# Minibinder design against a fibulin C-terminal Ig-like domain

The target is a fibulin C-terminal Ig-like domain-containing protein from Osteoglossocephalai.

Target sequence: MSRRRCERISCPNFMDCQNSPLRITYYQLSFQTNILIPAQIFRIGPSPAYSGDNIIISITRGNEENYFSTRKLNAFTGAVYLQRQVREPRDFLIDVEMKLLRQGTFTTFLARIYVFITTHSL

Starting binder: QEPDAELIDRRYKEIDGVLFLVETFRLGKDFYKVIFTNVKTGLEVRIWTRNLEDVFRFGIIPIVQ

This is the structural model for those sequences.
Amino acid sequence: MSRRRCERISCPNFMDCQNSPLRITYYQLSFQTNILIPAQIFRIGPSPAYSGDNIIISITRGNEENYFSTRKLNAFTGAVYLQRQVREPRDFLIDVEMKLLRQGTFTTFLARIYVFITTHSL
Amino acid sequence: QEPDAELIDRRYKEIDGVLFLVETFRLGKDFYKVIFTNVKTGLEVRIWTRNLEDVFRFGIIPIVQ
């Protein structure tokens, strides 16, 4: 009888646990030190977008020095900008979160982004 | 430490007027690498994910300048 486990969520399939509601997608981006500021480096939004969708975009980690900012371009699209000049080669690791409100439900998407600033042509 | 990648898809895709070559590789059972290459500049964006739809359904395409 006791196959139901009301008190504990079990994961009979490892893949299903890996596909939990919060997923992380990793990005590697590269730019030159002479890029014009402010520079749009990243866009995020649902594809497709549906009527009534609304997003909230934020940088949740790695922006303590305020090199980056976000801007909501419309209800469906956010952008991340590099807003301070990086004069020497440097790497950043930032987390960008999008919360999508759709039909009364929030879905969270997390991008973990390696940003490499170099003096070399890419 | 990255395992040998198996190319599983290769196509062109235009995003905001910029043409990309998009290559999808399988690294493991549920782990993928996607590379977007700007065909004019040769600049690459590399993406790792356990869910390919997160790359293509959320419209997260870096803008390479």

Nothing here was measured: all structures and effects on binding are computed predictions.

## Strand 4 and the binder's loops

Trial 1 assesses the T49->V, N51->T variant, whose predicted binding is far weaker than that of the running best, the starting design. Binder T49, on strand 4, hydrogen bonds to target T25, while loop residue N51 only grazes target R23. Valine lacks the hydroxyl for that bond, a possible cause, but the variant cannot be placed reliably on the target and neither mutation is tested alone.

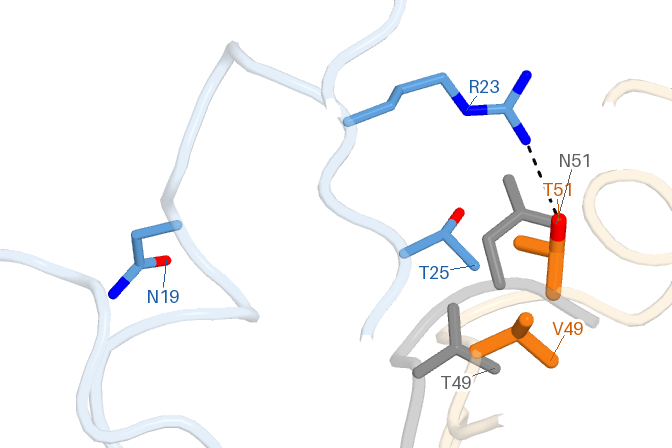
T49->V and N51->T near target N19, R23 and T25, with old side chains gray, new ones orange and target residues blue. Here and below, any dashes link polar atoms that lie close in one sampled model; the text follows the consensus of the predictions, so the two can differ.

For trial 2, D30->I with W48->K, the prediction is weakened binding. Binder W48 pairs its backbone with target Y26 and rests against Y26 and Q28. Lysine keeps the pairing and the Y26 contact, but both it and binder R46 lose their packing against Q28. I30 newly reaches target R4, which apparently does not make up for the missing ring.

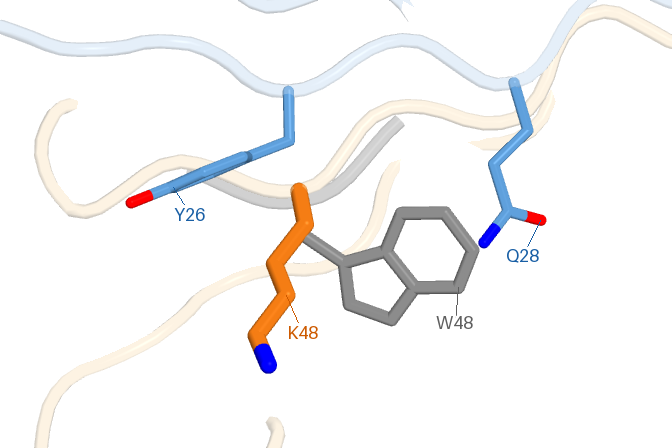
W48->K beside target Y26 and Q28.

## Helix 1 and the target's R23 region

In trial 3, predicted affinity for the L43->M, E53->K variant stays about the same. On strand 4, methionine brushes target S30 and L122, where leucine had no stable contact. The charge reversal in helix 1 removes binder E53's salt bridge to target R23, and the binder shifts. That bridge may be dispensable, though the shift clouds the comparison.

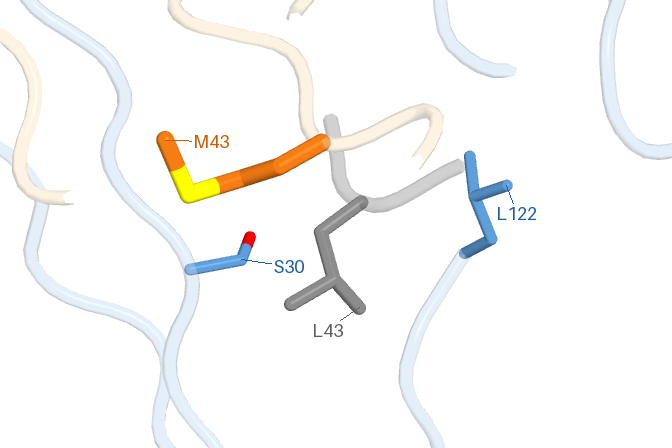
L43->M with target S30 and L122.

Trial 4's D54->E, F56->L variant is judged a worse binder in the model. Binder E54 keeps aspartate's salt bridge to target R23 and its contact with F109, but neighbouring E53 loses its own bridge. L56 gives up a faint contact with target S47. These modest changes do not clearly explain the decline.

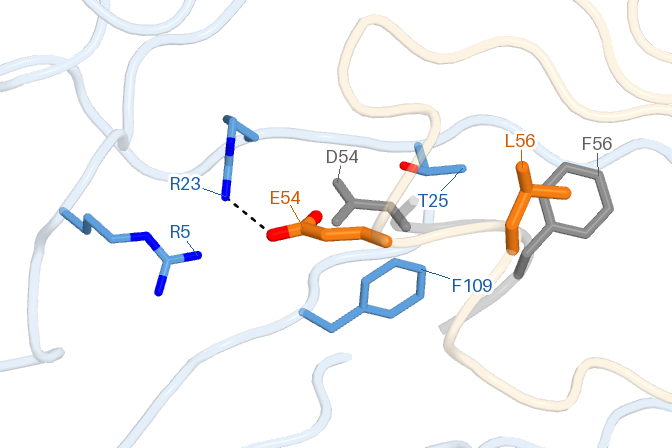
D54->E and F56->L with target R5, R23, T25 and F109.

Under trial 5's D54->N and I63->M, interaction with the target is expected to be largely unaffected. Neutral N54 stays against target F109 and hydrogen bonds to the backbone of target L22, while the binder's 53 and 54 positions both lose their bridges to R23. Loop residue M63 adds target Q40 to its R43 contact. Binder E2 and F31 also reach target F14, and F31 meets C17, so gains may offset losses.

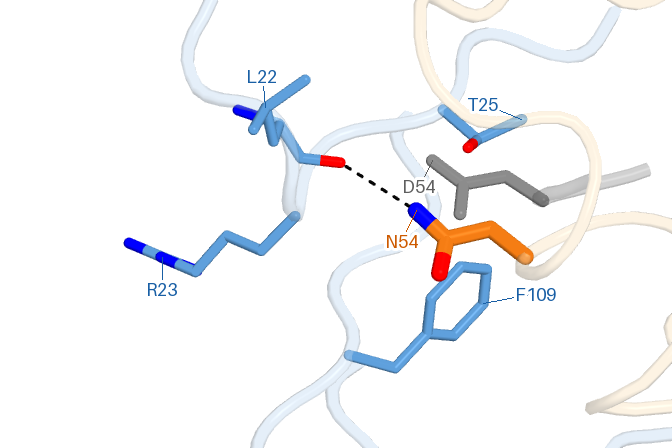
D54->N among target L22, R23, T25 and F109.

## Strand 5 and its flanks

Trial 6 examines F58->N with Q65->H, and predicted binding is on par with the running best. Binder F58, on strand 5, bonds through its backbone to target G45 and lies against hydrophobic M98 and F109. Asparagine loses M98 but keeps the rest. Terminal H65 turns a slight touch of target Q40 into a hydrogen bond to its backbone and contacts target F31 and I35, which may compensate.

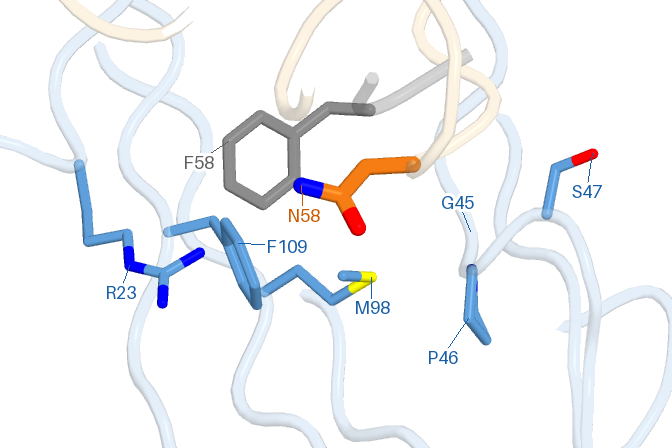
F58->N with target R23, G45, P46, S47, M98 and F109.

For trial 7, T41->N with F58->Q, the computed call is weakened binding. Binder Q58 keeps target F109 but loses both M98 and the backbone bond to G45, and the binder moves. Loop residue N41 drops a marginal contact with target L122. Asparagine at 58 preserved the G45 bond, so its loss here is a plausible cause, although the partner mutations differ.

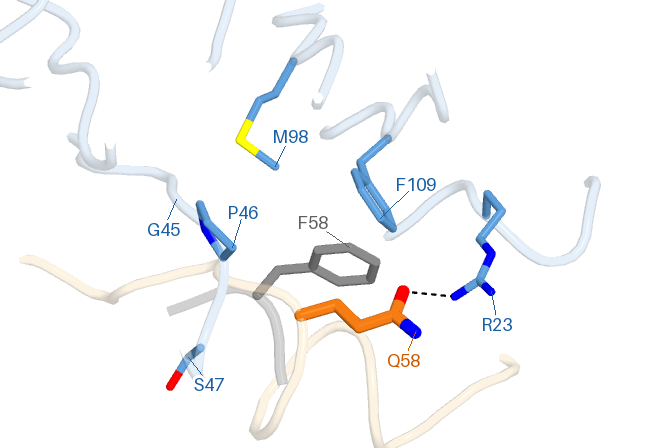
F58->Q with target R23, G45, P46, S47, M98 and F109.

In trial 8, predicted affinity for the I47->F, R57->S variant falls steeply. Binder I47, on strand 4, sits against target Y27, and R57 in the helix makes a backbone bond with target S47. Serine could in principle keep that bond, making the bulkier ring at 47 the likelier problem. No dependable complex emerges to check this.

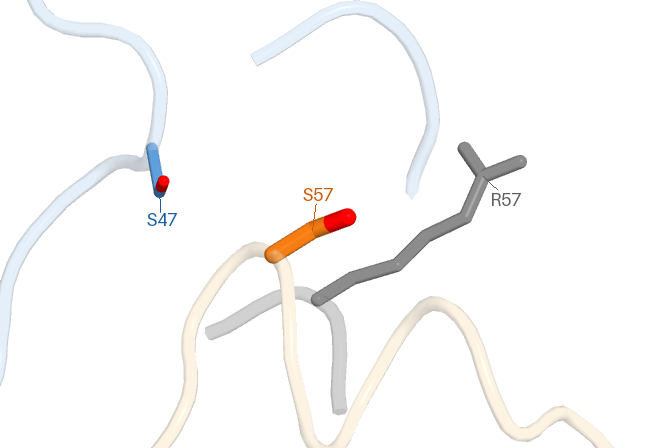
R57->S beside target S47.

Trial 9's R50->T, I63->V variant is predicted to bind worse than the running best. In the binder loop after strand 4, R50 reaches target Q18, whereas the shorter threonine only skims target L22, R23 and I24. Binder E53's bridge to R23 also disappears. V63 keeps target R43 and adds Q40 and F42, so the cost seems more likely to arise around position 50.

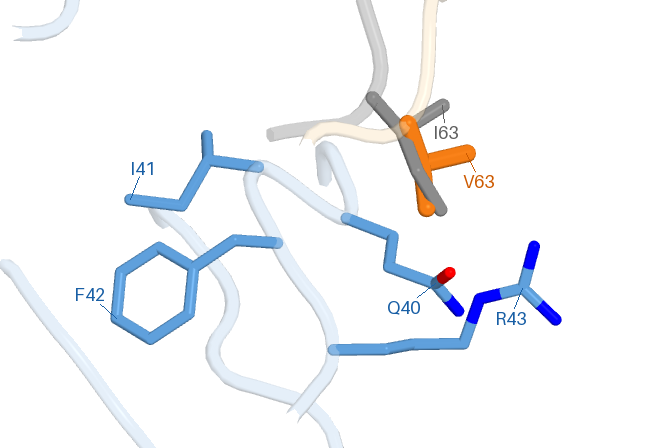
I63->V along target Q40, I41, F42 and R43.

Under trial 10's I47->F and G59->S, interaction is expected to be strongly disfavoured. Binder G59, on strand 5, makes a backbone bond with target G45, but the variant again has no trustworthy placement. Phenylalanine at binder 47 has now given this result with different partners, suggesting that it does not fit against target Y27. Serine's own effect remains unknown.

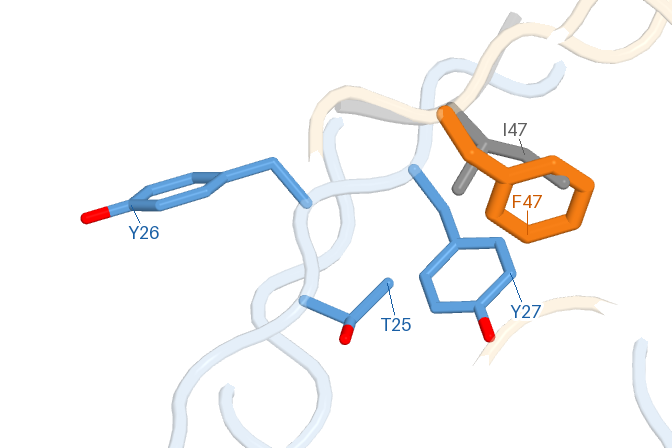
I47->F near target T25, Y26 and Y27, with the variant overlaid on the earlier design's pose.

## Strand 4, strand 2 and the helix

Trial 11 assesses V45->I with I47->T, and modelled binding is weaker than that of the running best. Binder V45 fits against target L29, but the larger isoleucine makes only slight contact. T47 still meets target Y27, with a smaller, more polar surface. Either mutation could loosen the hydrophobic fit along strand 4.

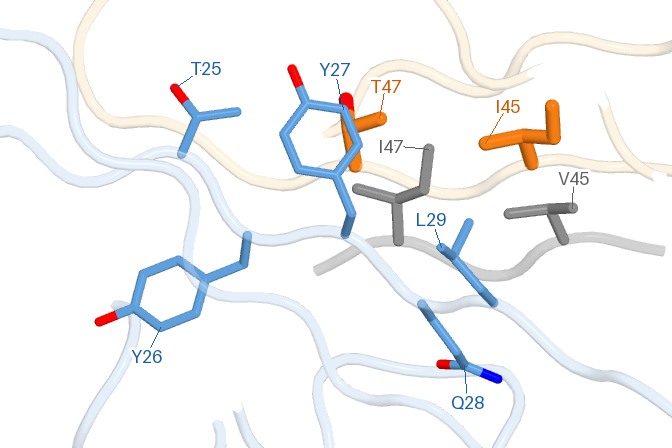
I47->T and V45->I opposite target T25, Y26, Y27, Q28 and L29.

For trial 12, G28->R with R57->N, the prediction is improved binding. Binder G28, on strand 2, has no lasting contact with the target. Arginine reaches target F14 and Q18 and hydrogen bonds to Q18, while N57 preserves the backbone bond with target S47. The new reach is the visible gain, though neither mutation is isolated. Both are carried forward in the new running best.

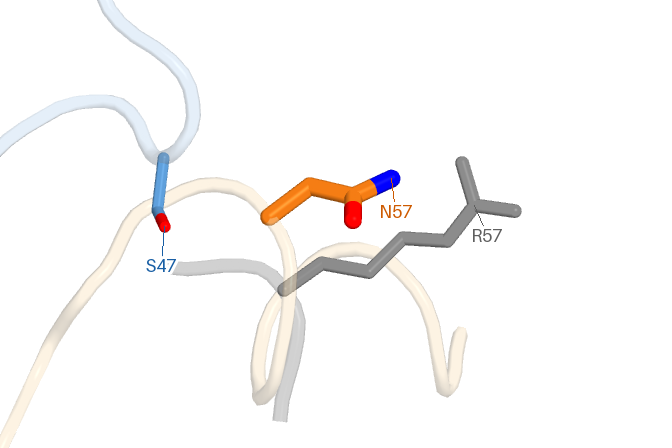
R57->N beside target S47.

In trial 13, predicted affinity for the D54->E, F58->P variant drops sharply. In the running best, binder D54 engages target R23 and F109, and F58 contacts target M98, L100 and F109 and bonds to G45. The variant has no reliable docked structure. E54 allowed one in trial 4, so suspicion falls on proline, which lacks a backbone NH and can distort a strand.

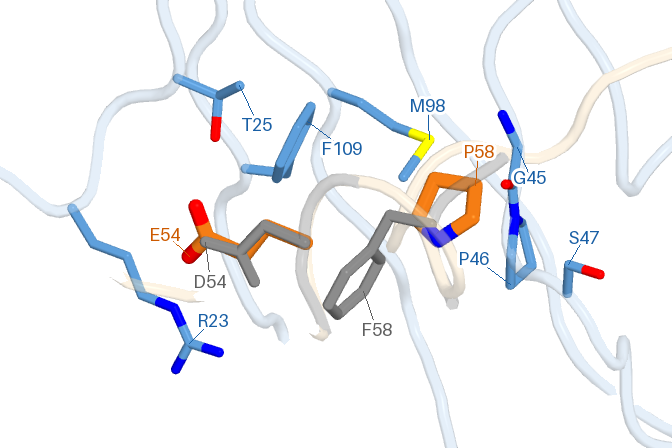
F58->P and D54->E near target R23, G45, M98 and F109, with the variant overlaid on the earlier design's pose.

Trial 14's V45->M, I47->N variant is judged a far worse binder in the model. Binder M45 contacts target Y27 as well as L29, N47 remains against Y27, and binder Q65 gains a hydrogen bond to the backbone of target Q40. The contacts alone do not explain the drop. One inference, consistent with trial 11, is that a polar group is costly against this nonpolar surface.

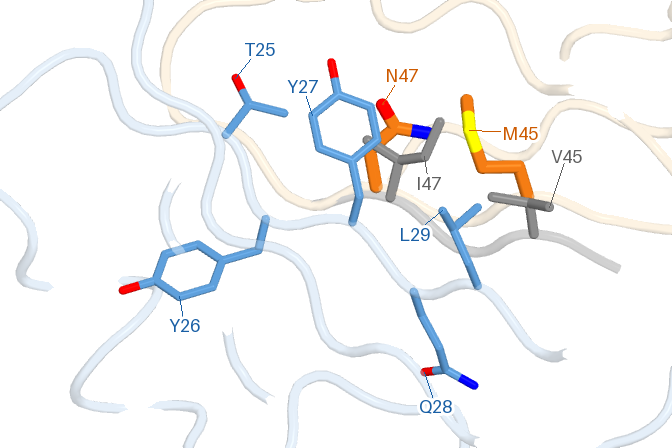
I47->N and V45->M opposite target T25, Y26, Y27, Q28 and L29.

Under trial 15's R28->K and W48->F, interaction is expected to be disfavoured. Binder K28 keeps the positive charge but loses arginine's contacts with target F14 and Q18. F48 retains the backbone pairing with target Y26 but none of tryptophan's packing against target S10, C11, Y26 and Q28. The broader guanidinium and indole groups may matter beyond charge and aromaticity, though their shares cannot be separated.

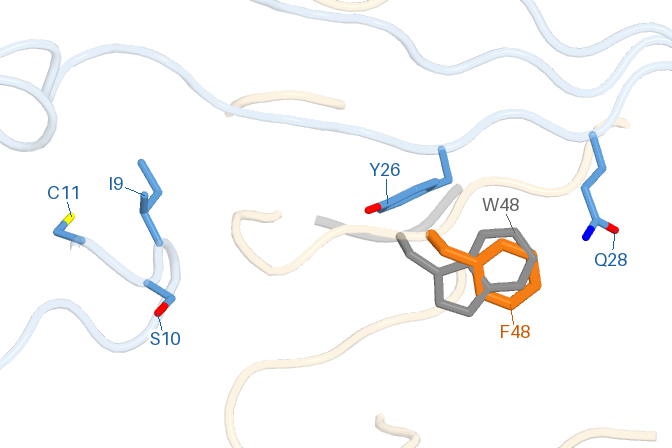
W48->F with target I9, S10, C11, Y26 and Q28.

## The paired strand edges

Trial 16 examines L43->Q with G59->L, and predicted binding is far stronger than that of the running best. Binder Q43 replaces a glancing contact with a hydrogen bond to the backbone of target S30. G59 by now only skims target R43, I44 and G45, whereas leucine restores the backbone bond to G45 and leans on S47. Binder I63 gains a backbone bond with target I41. Leucine favours strand geometry more than glycine and may steady this edge, but the credit belongs to the pair. Both mutations join the running best.

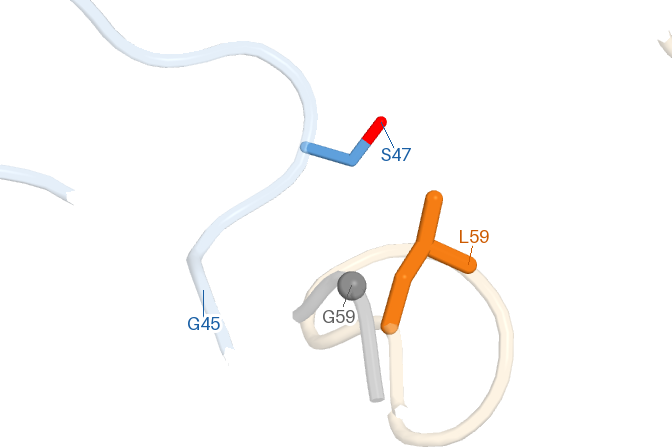
G59->L beside target G45 and S47.

For trial 17, D30->E with P62->G, the computed call is greatly weakened binding. Binder position 30 stays clear of the target, and G62 trades proline's light contact with target I41 and F42 for light contact with F42 and R43. Binder L59 moves from target S47 to Y27 and I60 gains G45, while F58 loses M98 and E53 loses its bridge to R23. Flexible glycine may let strand 5 rearrange.

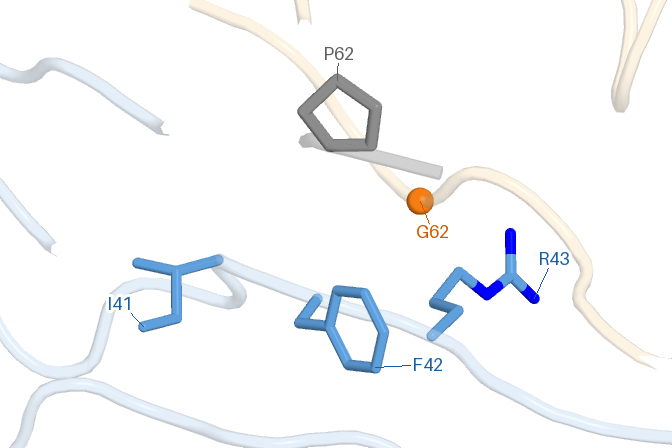
P62->G along target I41, F42 and R43.

In trial 18, predicted affinity for the E2->R, P62->F variant falls a long way. Neither residue at binder position 2 engages the target steadily. F62 settles against target I41, but the binder shifts: its N51 and E53 lose target R23, and L59 loses S47. With both a small and a large replacement faring poorly, proline's backbone constraint may be what counts, although each had a partner mutation.

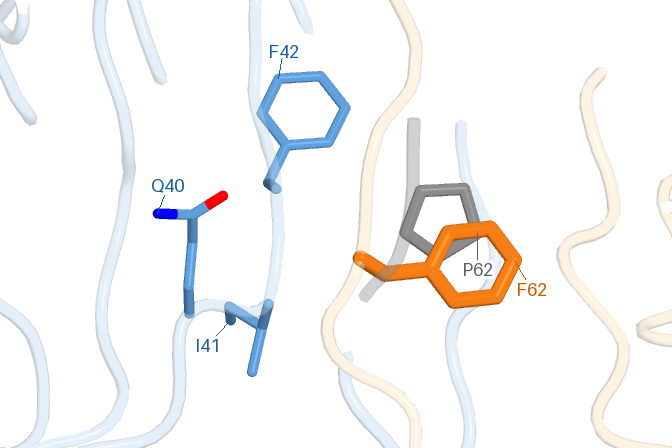
P62->F along target Q40, I41 and F42.

## The assembled interface

The best design overall comes from trial 16 and carries G28->R, L43->Q, R57->N and G59->L. It has a confidently modelled interface and is predicted to bind far better than the starting design.

Final binder: QEPDAELIDRRYKEIDGVLFLVETFRLRKDFYKVIFTNVKTGQEVRIWTRNLEDVFNFLIIPIVQ

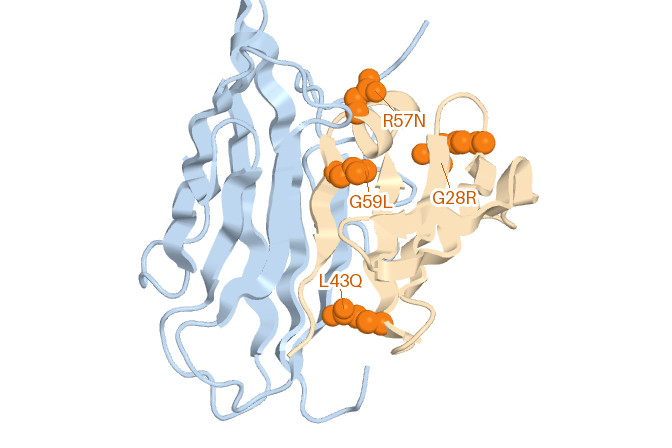
The whole final complex, with the target pale blue, the binder pale orange and side chains that differ from the start as orange spheres.

## What this target wants from a binder

The predictions favor pairing with two target strands. Binder R46 and W48 make backbone bonds with target Q28 and Y26, while L59, I61 and I63 make them with target G45, R43 and I41. N57 adds one to target S47.

Between these edges, they favor aliphatic side chains: binder V45 against target L29, I47 against Y27, and I60 against Y27, F42, I44 and F109, though I60 is never varied. Tryptophan at binder 48 covers target Y26 and Q28. Phenylalanine at 58 suits target M98 and F109, although asparagine is tolerated alongside H65.

At the margins, the favored design has arginine at binder 28 reaching target Q18, glutamine at 43 bonding to the backbone of target S30, and threonine at 49 against target T25. Binder E53 and D54 complement target R23, but those bridges can be lost without a net predicted cost.

The predictions argue against aromatic or polar residues at binder 47, lysine or phenylalanine at 48, proline at 58, and glycine or phenylalanine in place of P62. Every trial changes a pair of residues, so these preferences for single positions remain inferences.